# Mutating a minibinder against a bacterial diphosphokinase

The target is bacterial 2-amino-4-hydroxy-6-hydroxymethyldihydropteridine diphosphokinase.

Target sequence: MFILSPKEGEGREGTVAIVYLGIGTNLGRRRKNIETALRLLKRKKIKINQVSFFFKTRPEEGVKGSYFLNGVAEIETELPPQKLLKFLKETEERLGRKINHKRKEPRTIDLDILFYNSLILNEPDLIIPHPGFNKRKFVLRPLNEIAPSFKDPVTRKKIETLFKENCSARL

Starting binder sequence: MSERELRERMMREVRAYVAREAPEALGRLEAALARLDRIVDEAVFESLFVVRLQLEGRLRRLVREAIEEARAAR

Structure prediction before any mutation:
């Protein structure tokens, strides 16, 4: 049986962080890109606790390209935030064969740190929680799916509350 | 095997588990499974590798929550 007992695994003090990742893809073989990204995380010994379903979403206004597939994953990692960011960027490069392209071009995969435990971090290269997560339905919907009770450390509101305030009024 | 077949099999497994180990949570589990089915209707599915990760994580959480809520209501 694939199911763990109702008792969650051990709570360990210290080095393991619970992280929520935003996952998006709008170029190439979207399903394959998602699978490859998740396999690379597992190869790095990052535990994948939950993965949301993926939904087609329209690009934001002004962004060229076809539809996105968007979802969220909950992972566990011992990597500190900056090392995790470096690995995610390397993973994006590997899938997209990164060269010096501009940020507005379509990308094979986007892997964004949405939350890292309850950390609030505001550094030039890394902002946690991810800026604008609560204004984007393509982030809030999958995040609400897998972590409705998680509290945003900035607003102290549960994800389900943010989702209701920002998304469910517009069905 | 299709995503639907995998999902139905895994749902049977969690129903059987809860029926044996925490029957007081069956009502809450069934409500959660019904909500899951509606979400699935809108989803775009990937390989069975990804689908299994999606379902395993989600069903574990739904089972845990159903049991916790049922026991808290006693």
């Amino acid at each position: 049986m694939f199911i763990l007992s109702p008792k969650e695994g051990e709570g360990r003090e210290g080095t393991v962080a619970i992280v929520y990742l935003g996952i998006g893809t709008n170029l190439g073989r979207r399903r394959k890109n998602i699978e490859t990204a998740l396999r690379l995380l597992k190869r790095k010994k990052i535990k994948i606790n939950q993965v949301s379903f993926f939904f087609k979403t329209r690009p934001e206004e002004g962004v060229k390209g076809s539809y996105f597939l968007n979802g969220v994953a909950e992972i566990e990692t011992e990597l500190p935030p900056q090392k995790l960011l470096k690995f995610l960027k390397e993973t994006e490069e590997r899938l997209g064969r990164k060269i010096n392209h501009k940020r507005k071009e379509p990308r094979t995969i986007d892997l964004d740190i949405l939350f890292y435990n309850s950390l609030i971090l505001n550094e030039p290269d890394l902002i946690i929680p991810h800026p604008g997560f609560n204004k984007r339905k393509f982030v809030l919907r999958p995040l609400n799916e897998i972590a409705p009770s998680f509290k945003d450390p900035v607003t102290r509101k549960k994800i389900e509350t943010l989702f209701k305030e920002n998304c469910s009024a517009r069905l | 095997m299709s995503e639907r077949e995998l999902r139905e099999r895994m749902m049977r497994e969690v129903r059987a588990y809860v029926a044996r180990e925490a029957p007081e949570a069956l009502g809450r589990l069934e409500a959660a499974l019904a909500r899951l089915d509606r979400i699935v209707d809108e989803a775009v599915f990937e390989s069975l590798f990804v689908v299994r990760l999606q379902l395993e994580g989600r069903l574990r959480r739904l089972v845990r929550e159903a049991i916790e809520e049922a026991r808290a209501a006693r």

Every structure and binding outcome described here is computed, not measured.

## Step 1: Ser47→Arg

What happens when a loop serine in the starting binder, the first template, becomes arginine?

Prediction: The variant is expected to bind far more weakly. Ser47 hydrogen-bonds to target Glu35, whereas with arginine the binder cannot be placed reliably. Although the charges are complementary, the site probably needs a short side chain.

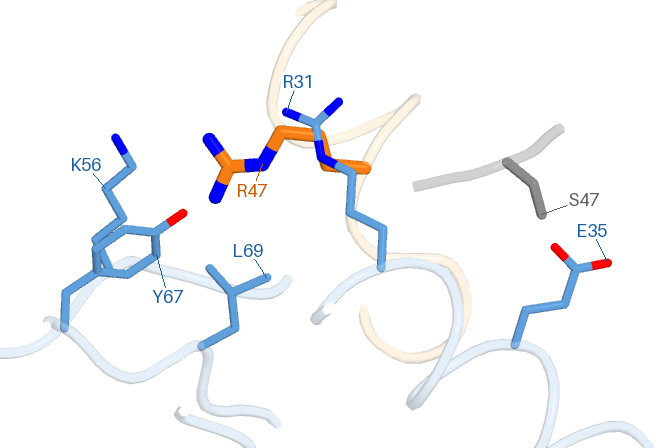
Ser47→Arg laid onto the template's pose near target Arg31 and Glu35, with the old side chain gray, the new one orange and target residues blue. In every panel, a dashed line is a polar contact in that particular model; the text counts only contacts that most of the models share.

## Step 2: Ile67→Trp

How does tryptophan fare in place of this isoleucine in the binder's third helix?

Prediction: Predicted affinity is much lower. Ile67 has no consistent contact with the target, yet the variant lacks a dependable binding arrangement. The contacts do not explain this; the bulky ring may disturb the binder's own fold.

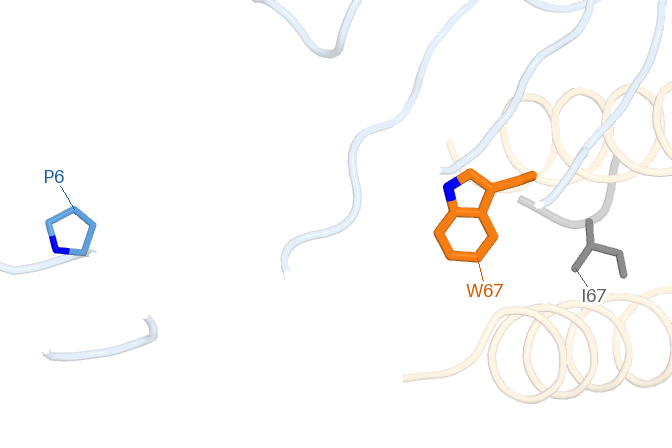
Ile67→Trp, shown with target Pro6.

## Step 3: Phe45→Asp

What follows from exchanging an aromatic ring in the binder's loop for an acid?

Prediction: The predicted effect is strongly negative. Phe45 rests against target Phe53 and hydrogen-bonds through its backbone to target Arg31, while the aspartate variant yields no trustworthy complex. A charge may be costly beside this nonpolar patch.

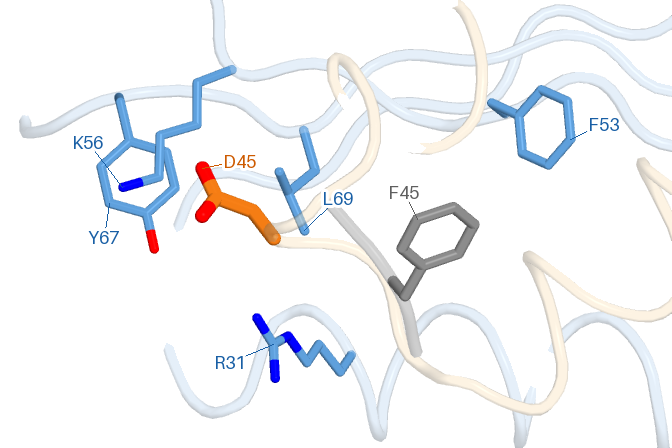
Phe45→Asp laid onto the template's pose near target Arg31 and Phe53.

## Step 4: Phe49→Trp

Does a larger ring early in the third helix matter?

Prediction: Predicted binding is essentially unchanged, so the starting design remains the template. Tryptophan keeps phenylalanine's contacts with target Glu35, Arg39 and Lys42 and adds Leu38. Other contacts come and go, and the extra surface brings no evident benefit.

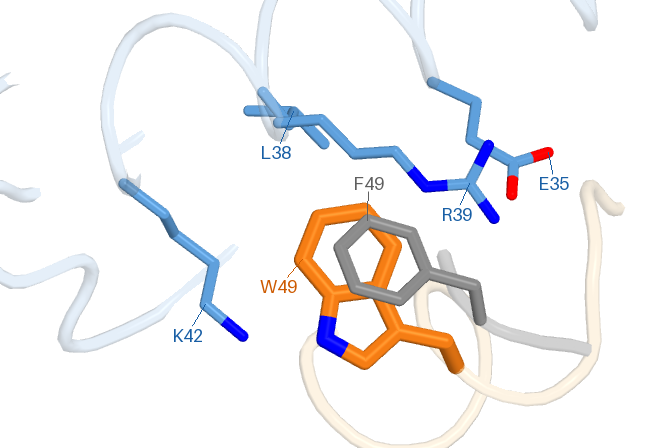
Phe49→Trp beside target Glu35, Leu38, Arg39 and Lys42.

## Step 5: Glu56→Arg

What does reversing a charge in the third helix do?

Prediction: Computed affinity stays about level, and Glu56 is retained. Packing against target Phe2 gives way to a hydrogen bond with the backbone of target Ile48, apparently an even trade.

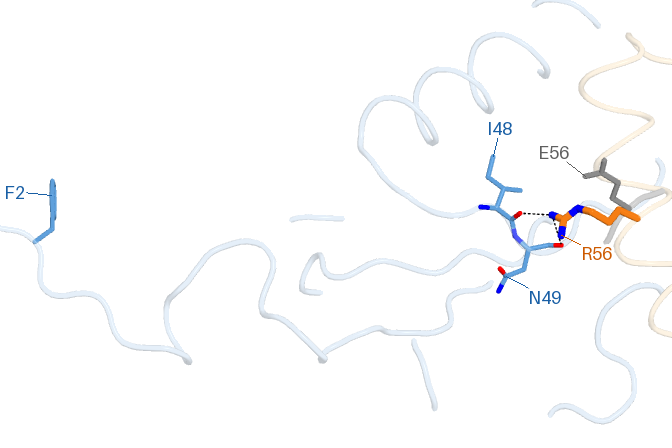
Glu56→Arg with target Phe2, Ile48 and Asn49.

## Step 6: Val40→Ala/Phe49→Pro

How does the binder respond to a smaller residue in the second helix together with proline in the third?

Prediction: Predicted binding is improved, and this variant becomes the template. Ala40 still meets target Phe53, as valine did. Pro49 only grazes target Glu35, giving up the ring's contacts with target Arg39 and Lys42, while binder Leu53 now reaches target Ile48 and Val51. Proline often suits a helix's first turn and may steady this one, but neither mutation can be credited alone.

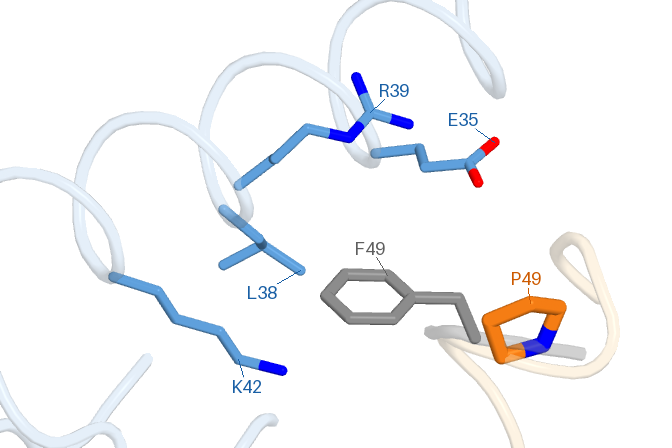
Phe49→Pro near target Glu35, Leu38, Arg39 and Lys42.

## Step 7: Arg58→Gln

What results when a neutral amide replaces this third-helix arginine?

Prediction: The variant is predicted to bind more tightly, and Gln58 joins the template. Arginine's salt bridge to target Glu145 becomes a hydrogen bond, the bond to the backbone of target Val51 persists, and packing extends to target Ile146. Fit seems to matter more here than charge.

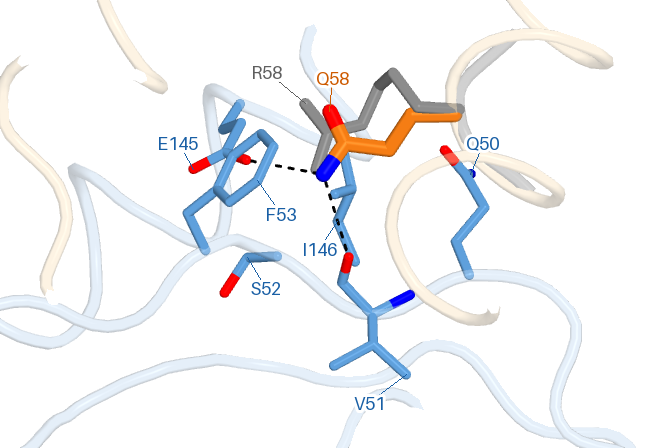
Arg58→Gln among target Val51, Glu145 and Ile146.

## Step 8: Ala43→Tyr/Phe45→Trp

What is the effect of enlarging two binder loop residues at once?

Prediction: Predicted binding is sharply reduced, and the template stands. Tyr43 touches target Phe53 and Phe55, as alanine already does. Trp45 keeps the backbone bond to target Arg31 but loses contact with Phe53. Crowding is plausible, though either mutation could be responsible.

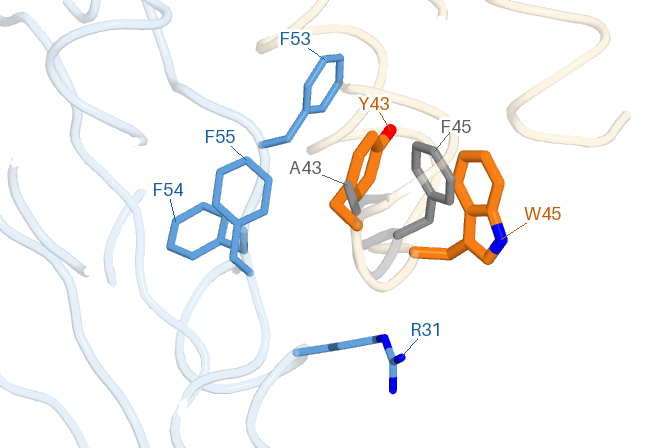
Ala43→Tyr/Phe45→Trp with target Arg31, Phe53, Phe54 and Phe55.

## Step 9: Glu13→Arg

Does a charge reversal in the binder's first helix make a difference?

Prediction: The predicted effect is neutral, and the mutation is set aside. Arginine loses glutamate's contact with target Met1, and neighbouring binder residues lose contacts with target Phe2 and Ile3. This suggests that packing on the target's N-terminus contributes little.

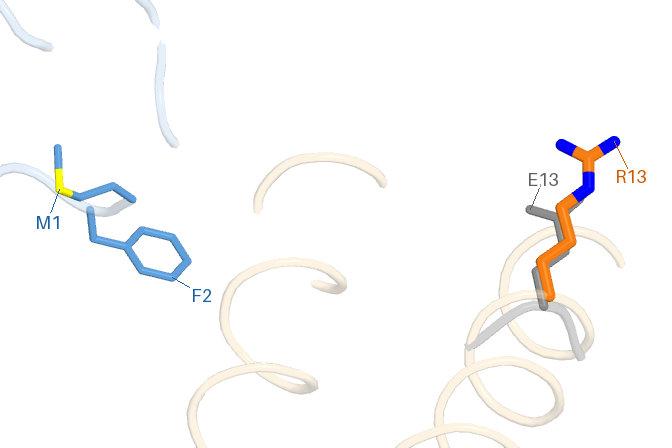
Glu13→Arg near target Met1 and Phe2.

## Step 10: Glu42→Lys

What about reversing the charge at the end of the second helix?

Prediction: Modelled affinity hardly moves, so Glu42 stays. Its salt bridge to target Arg141 disappears, and lysine merely brushes target Phe55. The bridge appears dispensable, perhaps because water competes for both charges.

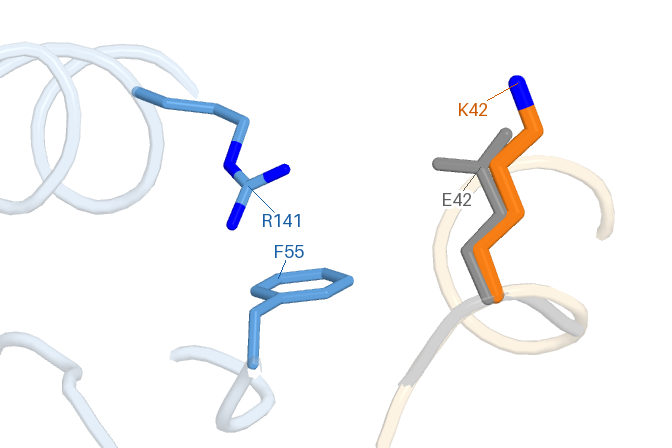
Glu42→Lys beside target Phe55 and Arg141.

## Step 11: Ile39→Gly/Arg60→Trp

How do glycine in the second helix and tryptophan in the third fare together?

Prediction: Predicted affinity is lower, and neither is kept. Ile39 lies against target Glu145, whereas glycine only skims target Phe53 and Phe55. Arg60 bonds to the backbone of target Phe2 and touches target Ile3, while tryptophan finds no lasting partner. Lost contacts or glycine's tendency to loosen helices could explain the drop; the two mutations cannot be separated.

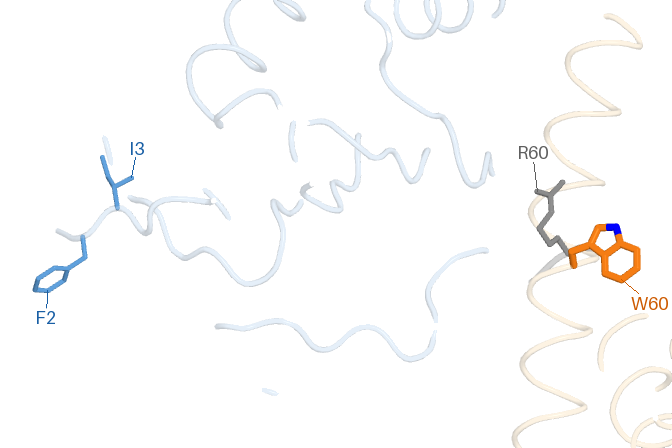
Arg60→Trp with target Phe2 and Ile3.

## Step 12: Val50→Asn

What happens when this third-helix valine gives way to a polar residue of similar size?

Prediction: The variant is predicted to bind far more weakly, so valine remains. Val50 sits against target Glu35 and Leu38, but asparagine keeps only the Glu35 contact, and packing shifts elsewhere. An amide is probably a poor partner for leucine's hydrocarbon surface, which cannot replace its hydrogen bonds to water.

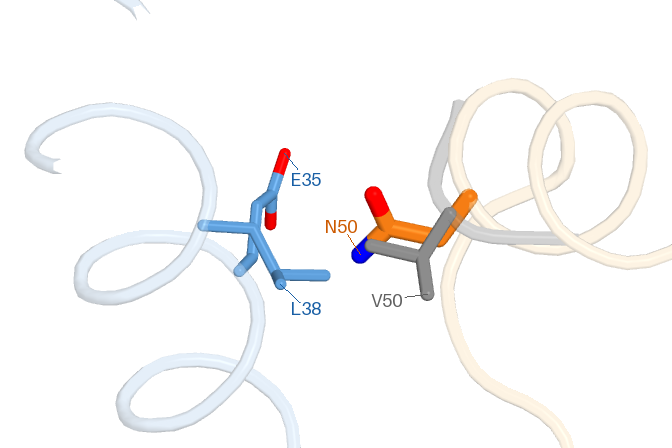
Val50→Asn next to target Glu35 and Leu38.

## Step 13: Ala40→Leu/Gln58→Asn

What comes of lengthening a second-helix side chain while shortening a third-helix amide?

Prediction: The predicted effect is large and negative, leaving the template as it is. Leu40, like alanine, contacts target Phe53, but binder Leu36 no longer does. Asn58 still bonds to target Glu145 yet loses the target's Val51 backbone and Ile146. Excess bulk at position 40, insufficient reach at 58, or both may be to blame.

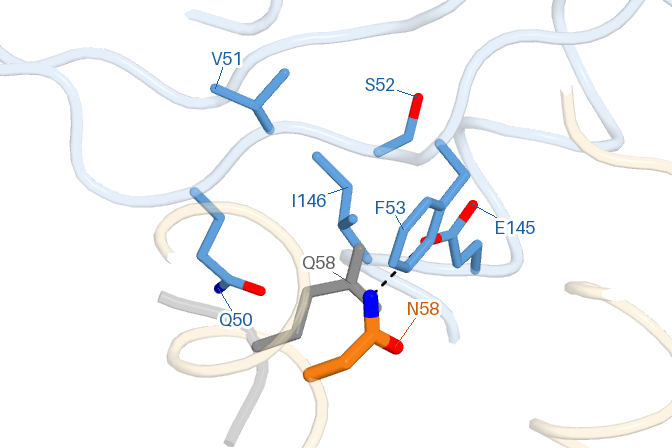
Gln58→Asn among target Val51, Glu145 and Ile146.

## Step 14: Phe45→Pro

How does proline compare with phenylalanine in the binder's loop?

Prediction: Predicted affinity is higher, and Pro45 enters the template. The backbone bond to target Arg31 survives, although this position no longer touches target Phe53. Binder Ile39 gains target Phe55, and binder Leu53 shifts from target Ile48 and Val51 to Leu38. Proline may hold the loop in its binding shape. Since the aromatic ring is dispensable, aspartate's result in step 3 more likely reflects its charge or backbone preferences.

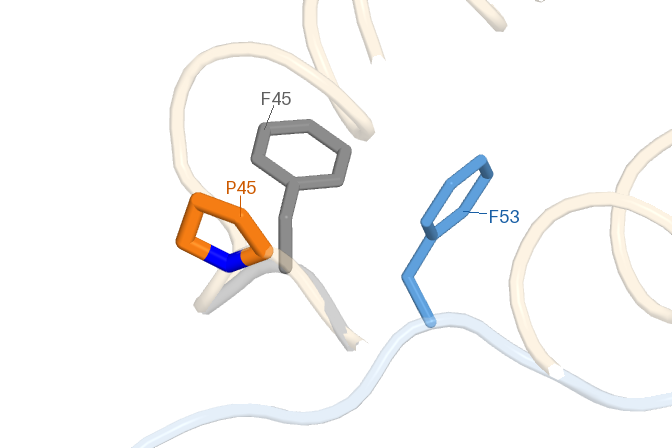
Phe45→Pro beside target Phe53.

## Step 15: Glu46→Asp

Does shortening the neighbouring loop acid matter?

Prediction: Predicted binding is about the same, and Glu46 is retained. Glutamate leans on target Phe54, while aspartate makes only glancing contact with target Arg31, Ile34 and Phe54. Close packing here seems unnecessary.

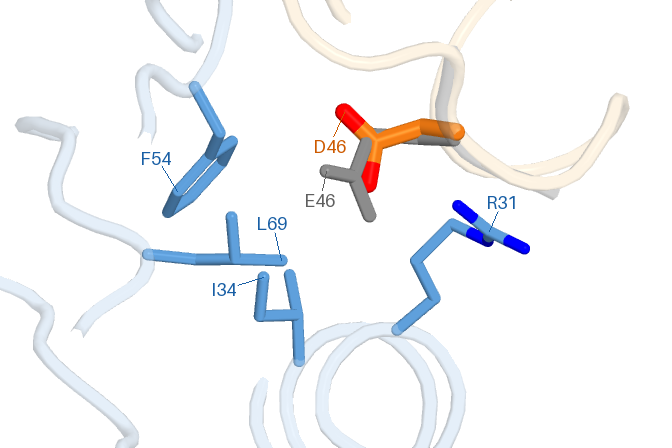
Glu46→Asp with target Arg31, Ile34 and Phe54.

## Val40→Ala/Phe45→Pro/Phe49→Pro/Arg58→Gln together

The best design overall carries these four mutations from steps 6, 7 and 14. It is predicted to bind far more tightly than the start, and its interface is modelled with confidence.

Final binder sequence: MSERELRERMMREVRAYVAREAPEALGRLEAALARLDRIADEAVPESLPVVRLQLEGQLRRLVREAIEEARAAR

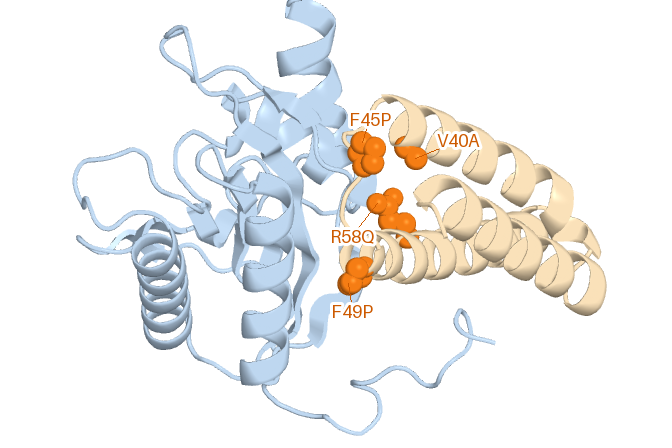
The whole final complex, with the target pale blue, the binder pale orange and side chains that differ from the start as orange spheres.

## What this target wants from a binder

The predictions favor nonpolar cover for target Phe53 and Phe55, supplied by binder Leu36, Ile39, Ala40, Ala43 and Val44. The binder's loop adds backbone hydrogen bonds from Val44 to target Phe54 and from Pro45 to target Arg31. Proline is the preferred residue among those tried at 45, while Pro49 and Ala40 are supported only as a pair.

Against the target helix bearing Glu35 and Leu38, the models favor a small hydrogen-bonding residue at binder position 47 and a compact hydrophobic one at 50. Farther along, they favor glutamine at 58, long enough to link the target's Val51 backbone and Glu145. Binder Gln54 and Arg61 extend this polar network to target Ser52, Gln50 and Glu145, though neither is varied here.

The predictions argue against Arg47, Asp45, Asn50 and, even without a steady interface contact at that position, Trp67. They also disfavor the pairs Tyr43/Trp45, Gly39/Trp60 and Leu40/Asn58. Charge reversals at binder positions 13, 42 and 56 make little computed difference, suggesting that close fit and a well-shaped loop matter more than added bulk or salt bridges.